Scientist: How does an antibody grip a surface where greasy strand residues lie among acidic side chains and exposed backbone? The target is a hydrogenase maturation protease from Halobacteroidaceae.

Target sequence: MSYRLAVIGLGDIRKQDKGVAIYLIEKLKVMFSEKLDISFINGGADGEDLFETLQSIQAEKVVILDTMRELIQPGELDYLIIKPTESKSLKELLMVTIGIFSDSWGKKLSTALSDKFYDILNKISNIIKDLLN

Starting antibody Fv: VH: QVQLQQSGPRLVRPSQTLSLTCAISGDSISSLNYLWSWIRQSPSRGLEWLGRTSLLNGPDNDYAVSVKSRITVNPDTSRNQFTLQLNSVTPEDTALYYCARIVRLVGRLIFDYWGQGTLVTVSS VL: QSALTQPASVSGSPGQSITISCTGTSSDVGYSSYVSWYQQHPDKAPKVLLYDVSKRASGVSSRFSGSKSGNTASLTISGLQAEDQADYHCSSITTNNQWVFGGGTKLTVL

Structure prediction before any mutation:
Amino acid sequence: MSYRLAVIGLGDIRKQDKGVAIYLIEKLKVMFSEKLDISFINGGADGEDLFETLQSIQAEKVVILDTMRELIQPGELDYLIIKPTESKSLKELLMVTIGIFSDSWGKKLSTALSDKFYDILNKISNIIKDLLN
Amino acid sequence: QVQLQQSGPRLVRPSQTLSLTCAISGDSISSLNYLWSWIRQSPSRGLEWLGRTSLLNGPDNDYAVSVKSRITVNPDTSRNQFTLQLNSVTPEDTALYYCARIVRLVGRLIFDYWGQGTLVTVSS
Amino acid sequence: QSALTQPASVSGSPGQSITISCTGTSSDVGYSSYVSWYQQHPDKAPKVLLYDVSKRASGVSSRFSGSKSGNTASLTISGLQAEDQADYHCSSITTNNQWVFGGGTKLTVL
């Protein structure tokens, strides 16, 4: 099945805020459950399978949700847009990197990131809606 | 096969600008997965990170504090390369200069591919 | 003056284990899960061995292991081999988002 949009989350739910992209994917999957042309993918903890996933996915547009504790203000987002010219079907790729507070072992978001979760979810939901138009 | 090929002068006089270029093959400077950086190595200070290409929403942390007032790192997407400019050099800037790729994905932030190195001497 | 402190040299015999220390502060090694180790043979650029304290980079032997306690990180090389003779550098990222390196350790395999 060919998709208009694929959303790939990278993260590790065992390492507190490094799981945020996975939690976001789970919420977004429910929010967009009636949109059959969107695929939501858990891309794994280390990103090693990302290139295989990108090669195998049949989507017009891709959003990658990633995390970074250093270099990006915690709770803020950094965006990178690429329009590949050599892909068979992929027309646009957006990377959204979420600044995080903690990557210690633990199965819950830090309180600080948990407090920002809905704001982040809303921003990404709006990006998805814009990409579908 | 990613390759970082460095070029630039090996002798620079004090007070002048040191300019080096790093050409990238086998990868794109615009790749989502990477940032691009300069690192130098000297006997007195060992390895020293100097600076990297920018994040769009990052804080003001593109450059090492020790050189921040004198350094610029510029990407050139049309030539698939990036440059180092270090102004007002002194003999203390004599070092082996490397360009290096930073793995951005999953916040790994390691230097996984390096250029061949350029020994720059700052001397009268 | 490097930001992180390493011993200047370490030696061991083939088959032995050695450990190289890397001491920083609560603002780098003690603060961040970012600790990485680089191997550098003479006249070559550094090569990443470990990241995130203990994760091995692709293709790196399981003889290389890493740990951290407080402000000190450690690289352990077991089953020493002649090709392990090199300089080893640790690295971290500070609370001010600066990459910092240790001064390097020359490992001699006797």

Colleague: All structures and binding effects here are computed, not measured. Numbering runs sequentially along each chain, without an antibody scheme. Each variant is compared with the reference, the best design so far.

Scientist: Where does heavy-chain Asn33 to Glu, in CDR-H1, belong: stronger, weaker or unchanged?

Colleague: Much stronger, by prediction, so it becomes the reference. Asn33 grazes target Leu50 and Met95, while Glu grazes only Leu50, and light-chain Ser32 loses its hydrogen bond to target Arg69. These contacts don't explain the gain.

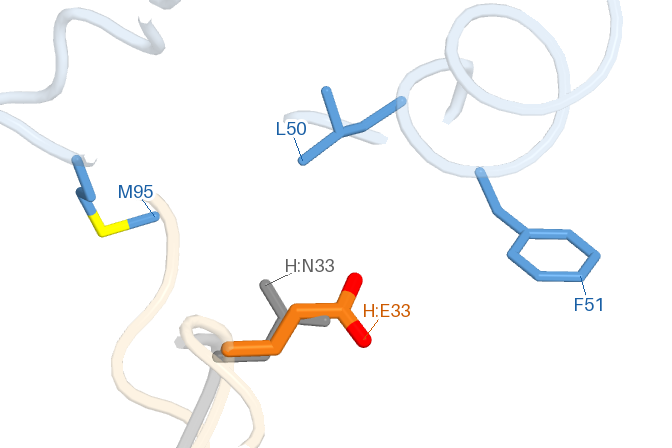
Heavy-chain Asn33 (gray) to Glu (orange), with target Leu50, Phe51 and Met95 in blue. Dashes in these pictures mark polar contacts in a single prediction; the discussion ignores those that don't recur across predictions.

Scientist: Does heavy-chain Val106 to Glu, in CDR-H3, bind more tightly or more loosely?

Colleague: Far more loosely, the prediction says. Valine rests against target Leu10 and Asp46, with a backbone hydrogen bond to Asp66. The variant has no reliable pose, plausibly because it brings a negative charge between those aspartates.

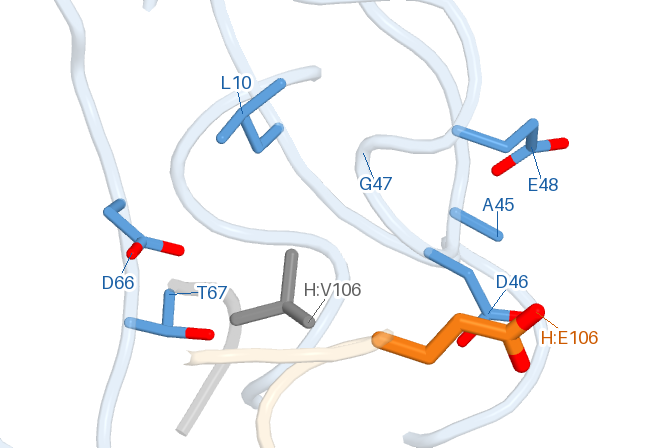
Heavy-chain Val106 to Glu, overlaid on the reference pose, with target Leu10, Asp46 and Asp66.

Scientist: If built, would heavy-chain Arg108 to Tyr, in the same loop, beat the reference?

Colleague: It is expected to fall far short. Both residues hydrogen-bond to the backbone of target Asp46, but heavy-chain Asn57 and Gly107 lose their bonds to the target backbone at Leu77 and Thr67, respectively. The ring may shift the fit, and arginine's charge may better suit this acidic loop.

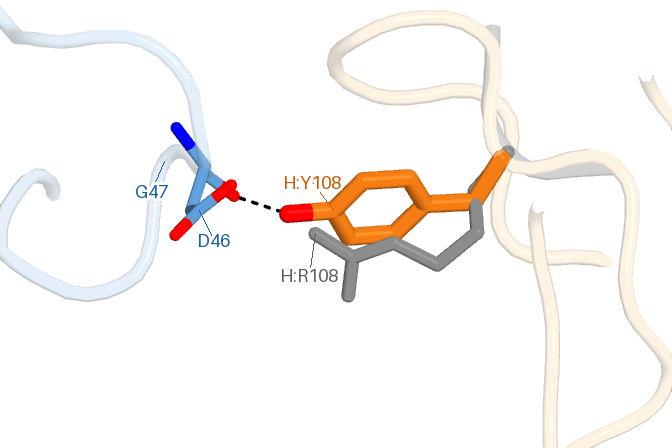
Heavy-chain Arg108 to Tyr, with target Asp46 and Gly47.

Scientist: Is binding better or worse after heavy-chain Arg104 to Tyr, also in CDR-H3?

Colleague: Much worse, as modelled. Arginine forms a salt bridge with target Asp78, hydrogen-bonds to Thr97 and lies against Met68. The variant cannot be placed with confidence. Tyrosine can donate a hydrogen bond but lacks the charge, which probably matters beside Asp78.

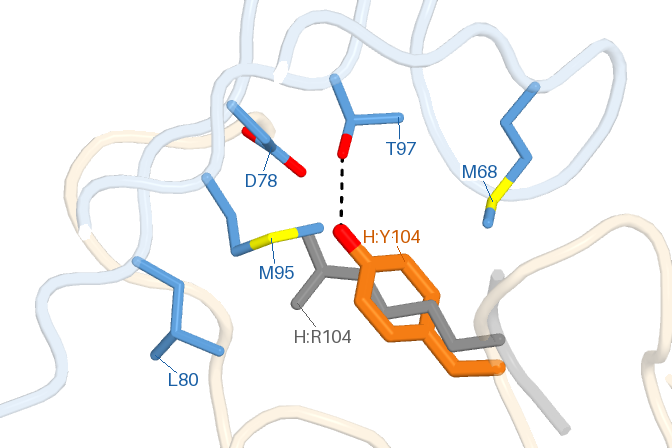
Heavy-chain Arg104 to Tyr, with target Met68, Asp78 and Thr97.

Scientist: Does heavy-chain Leu32 to Gln, in CDR-H1, do anything to binding?

Colleague: Yes, it greatly weakens predicted binding. Leucine nestles among target Ile64, Ile82, Leu93 and Met95, all on strands. Glutamine keeps only Met95, and heavy-chain Leu56 loses its backbone hydrogen bond to target Asp78. A polar amide seems poorly suited to this hydrophobic patch.

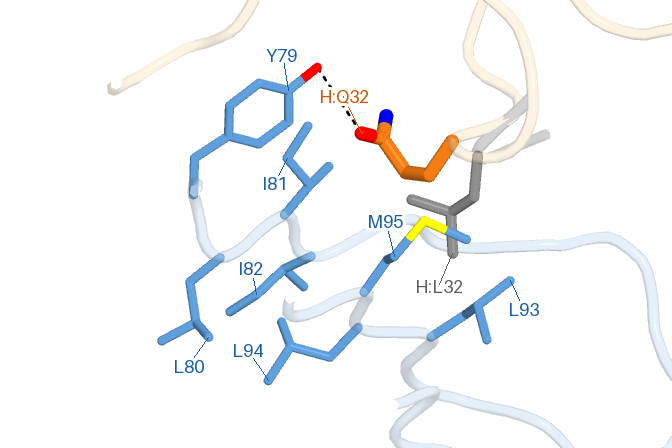
Heavy-chain Leu32 to Gln, with target Ile82, Leu93 and Met95.

Scientist: Classify heavy-chain Gly107 to Ala, in CDR-H3: stronger, weaker or no change?

Colleague: Far weaker, by computation. Glycine makes a backbone-to-backbone hydrogen bond with target Thr67, and no dependable pose emerges with alanine. Such a close approach may leave no room for a methyl group, or require a bend that favors glycine.

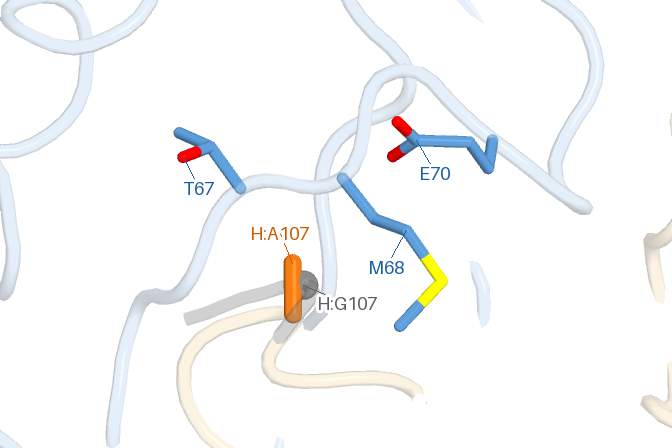
Heavy-chain Gly107 to Ala, with target Thr67, Met68 and Glu70.

Scientist: Is the hold tighter or looser with heavy-chain Gly58 to Lys, in CDR-H2?

Colleague: Tighter, in the prediction, so Lys58 joins Glu33 in the reference. Glycine only brushes target Leu71, and lysine finds no consistent partner in this variant. Attraction to the acidic surface is possible, but direct contacts don't account for the improvement.

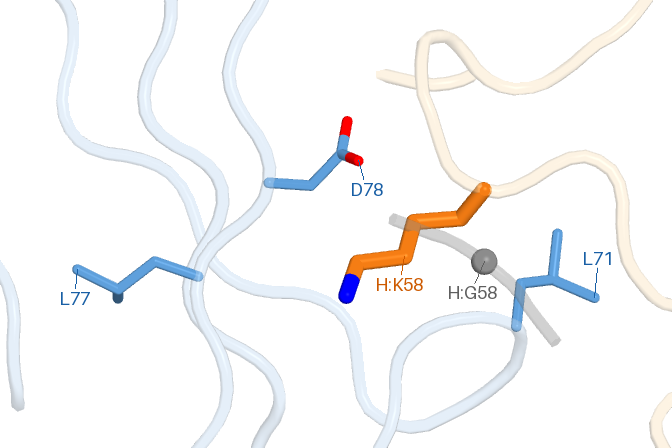
Heavy-chain Gly58 to Lys, with target Leu71, Leu77 and Asp78.

Scientist: Would heavy-chain Arg104 to Leu outperform that reference?

Colleague: No, it is predicted to trail by a wide margin. Leucine can reproduce neither the salt bridge to target Asp78 nor the hydrogen bond to Thr97, and the variant's placement is uncertain. Together with the tyrosine result, this suggests that hydrophobic bulk cannot replace arginine's charged tip.

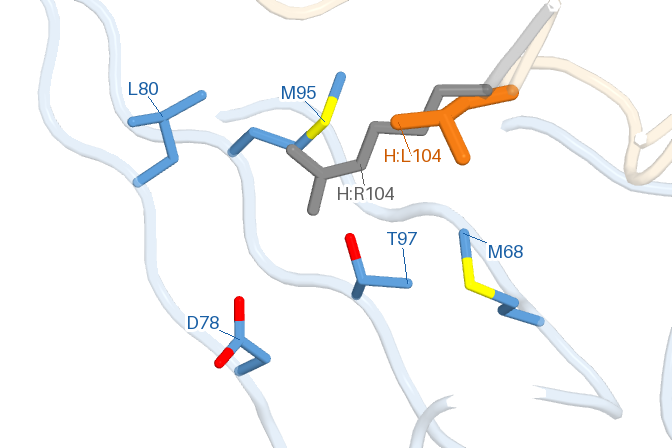
Heavy-chain Arg104 to Leu, overlaid on the reference pose, with target Asp78, Met95 and Thr97.

Scientist: Would the antibody bind better or worse after heavy-chain Leu56 to Val, in CDR-H2?

Colleague: Worse, according to the model. Leucine leans on target Tyr79, whereas valine makes a backbone hydrogen bond to Asp78. Light-chain Tyr31 also gains contact with target Arg69. Those gains apparently don't compensate for the shorter reach or for branching next to the backbone.

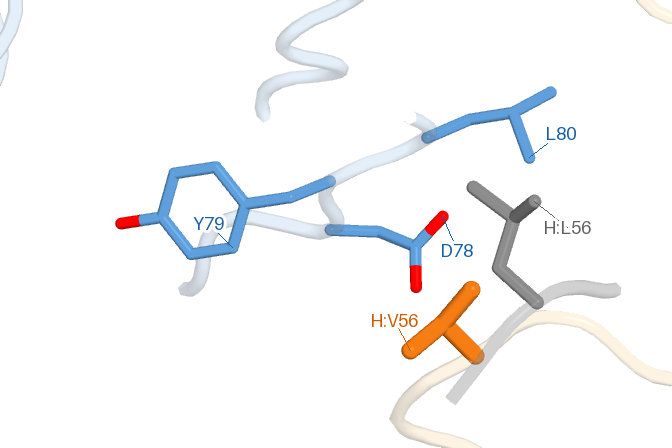
Heavy-chain Leu56 to Val, with target Asp78, Tyr79 and Leu80.

Scientist: Does heavy-chain Leu56 to Gly make any difference?

Colleague: Yes, it strengthens predicted binding, and Gly56 is carried forward. Glycine only skims target Asp78 and Tyr79, but neighboring heavy-chain Asn57 gains hydrogen bonds to the Tyr79 backbone. Heavy-chain Leu55 also trades target Leu71 for Met68. Glycine's flexibility may let the loop settle along the strand.

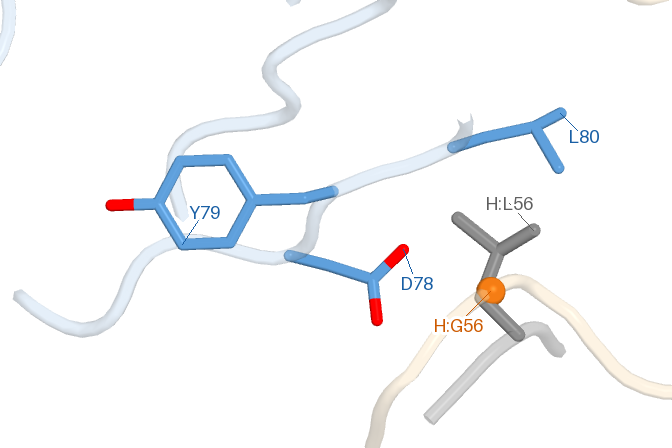
Heavy-chain Leu56 to Gly, with target Asp78, Tyr79 and Leu80.

Scientist: Which bin takes heavy-chain Leu32 to Asp: stronger, weaker or unchanged?

Colleague: Much weaker, as computed. Leucine's fit against target Ile64, Ile82, Leu93 and Met95 gives way to an uncertain pose. Burying a carboxylate there should be costly, and the glutamine variant points to the same preference for a nonpolar side chain.

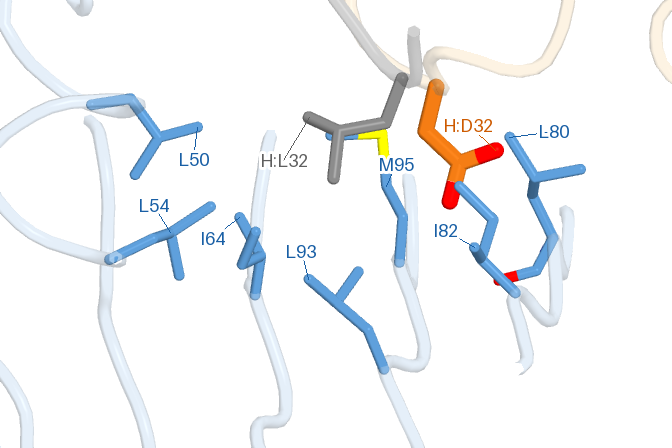
Heavy-chain Leu32 to Asp, overlaid on the reference pose, with target Ile64, Ile82, Leu93 and Met95.

Scientist: Does heavy-chain Leu55 to Arg, in CDR-H2, tighten or loosen binding?

Colleague: It is predicted to loosen it greatly. Leucine sits against target Met68, Ile72 and Asp78, and arginine yields no trustworthy pose. Despite the nearby acid, this spot may be too cramped or nonpolar for it, and heavy-chain Arg104 already pairs with that aspartate.

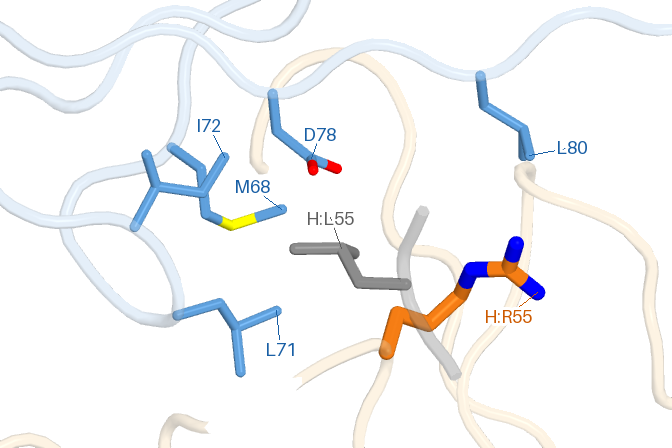
Heavy-chain Leu55 to Arg, with target Met68, Ile72 and Asp78.

Scientist: Would heavy-chain Gly56 to Ala beat the reference if it were made?

Colleague: No, it is expected to fall far behind. Alanine gains a backbone hydrogen bond to target Asp78, and heavy-chain Glu33 meets target Phe51. But heavy-chain Asn57 loses its bonds to target Tyr79, and heavy-chain Leu55 returns from target Met68 to Leu71. Since leucine and valine at position 56 also lack those Tyr79 bonds, the arrangement seems to depend on glycine.

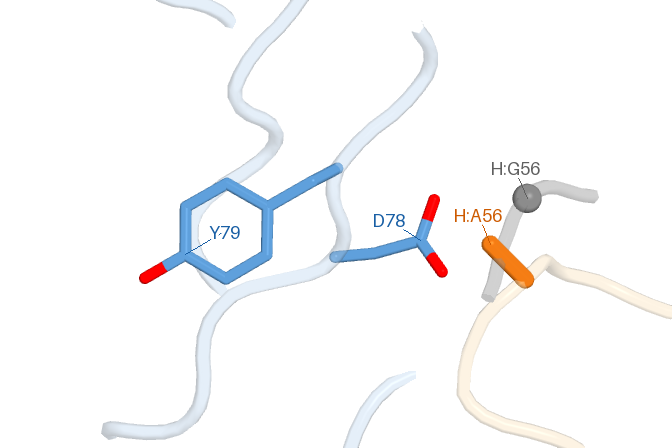
Heavy-chain Gly56 to Ala, with target Asp78 and Tyr79.

Scientist: Is light-chain Asn97 to Asp, in CDR-L3, better or worse for binding?

Colleague: Worse, by prediction. Both residues touch target Leu71 and hydrogen-bond to its backbone. Elsewhere, heavy-chain Leu55 leaves target Met68 and Asp78 for Leu71, and heavy-chain Asn57 loses its backbone bond to target Asp78. Repulsion from target Glu70 might contribute, though the local contacts don't show it.

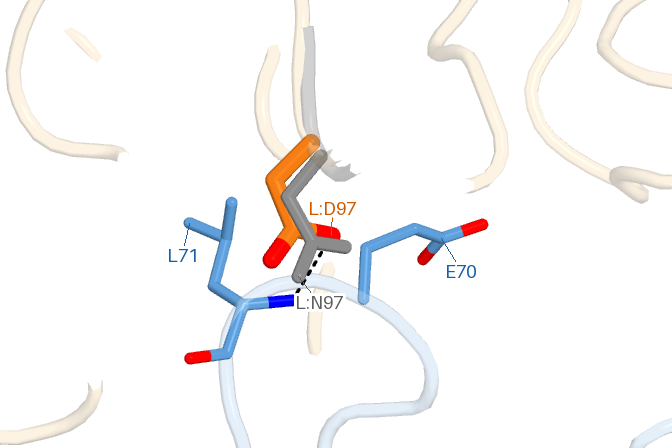
Light-chain Asn97 to Asp, with target Glu70 and Leu71.

Scientist: Which design ranks highest overall?

Colleague: The one combining heavy-chain Asn33 to Glu, Gly58 to Lys and Leu56 to Gly. It is predicted to bind far better than the start, with a confidently modelled interface in which heavy-chain Lys58 now forms a salt bridge with target Glu76.

Its sequence: VH: QVQLQQSGPRLVRPSQTLSLTCAISGDSISSLEYLWSWIRQSPSRGLEWLGRTSLGNKPDNDYAVSVKSRITVNPDTSRNQFTLQLNSVTPEDTALYYCARIVRLVGRLIFDYWGQGTLVTVSS VL: QSALTQPASVSGSPGQSITISCTGTSSDVGYSSYVSWYQQHPDKAPKVLLYDVSKRASGVSSRFSGSKSGNTASLTISGLQAEDQADYHCSSITTNNQWVFGGGTKLTVL

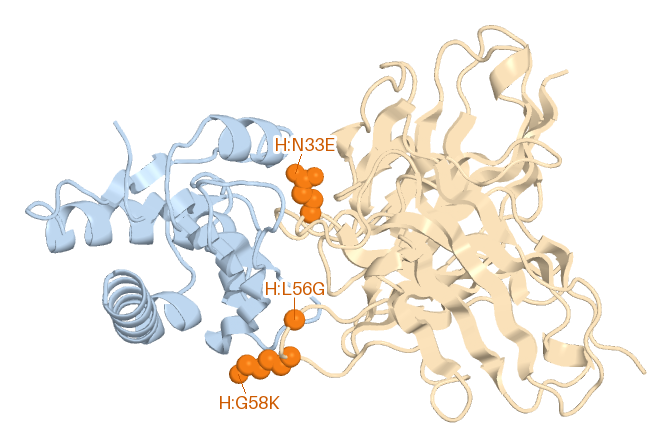
The whole final complex, with the target pale blue, the antibody pale orange and side chains that differ from the start as orange spheres.

Scientist: What does this target want from a binder?

Colleague: On the heavy chain, the predictions favor leucine at 32 and 55 against the hydrophobic patches, Val106 against target Leu10, Arg104 paired with target Asp78, and Arg108 beside target Asp46. They favor glycine at heavy-chain 56 and 107, where the loops meet the target backbone. Heavy-chain Glu33 and Lys58 are preferred too, for less certain reasons, as is neutral light-chain Asn97 at target Leu71.

They argue against polar or charged replacements for those hydrophobic residues, uncharged replacements for the arginines, an acid at light-chain 97, and even a methyl group on either glycine.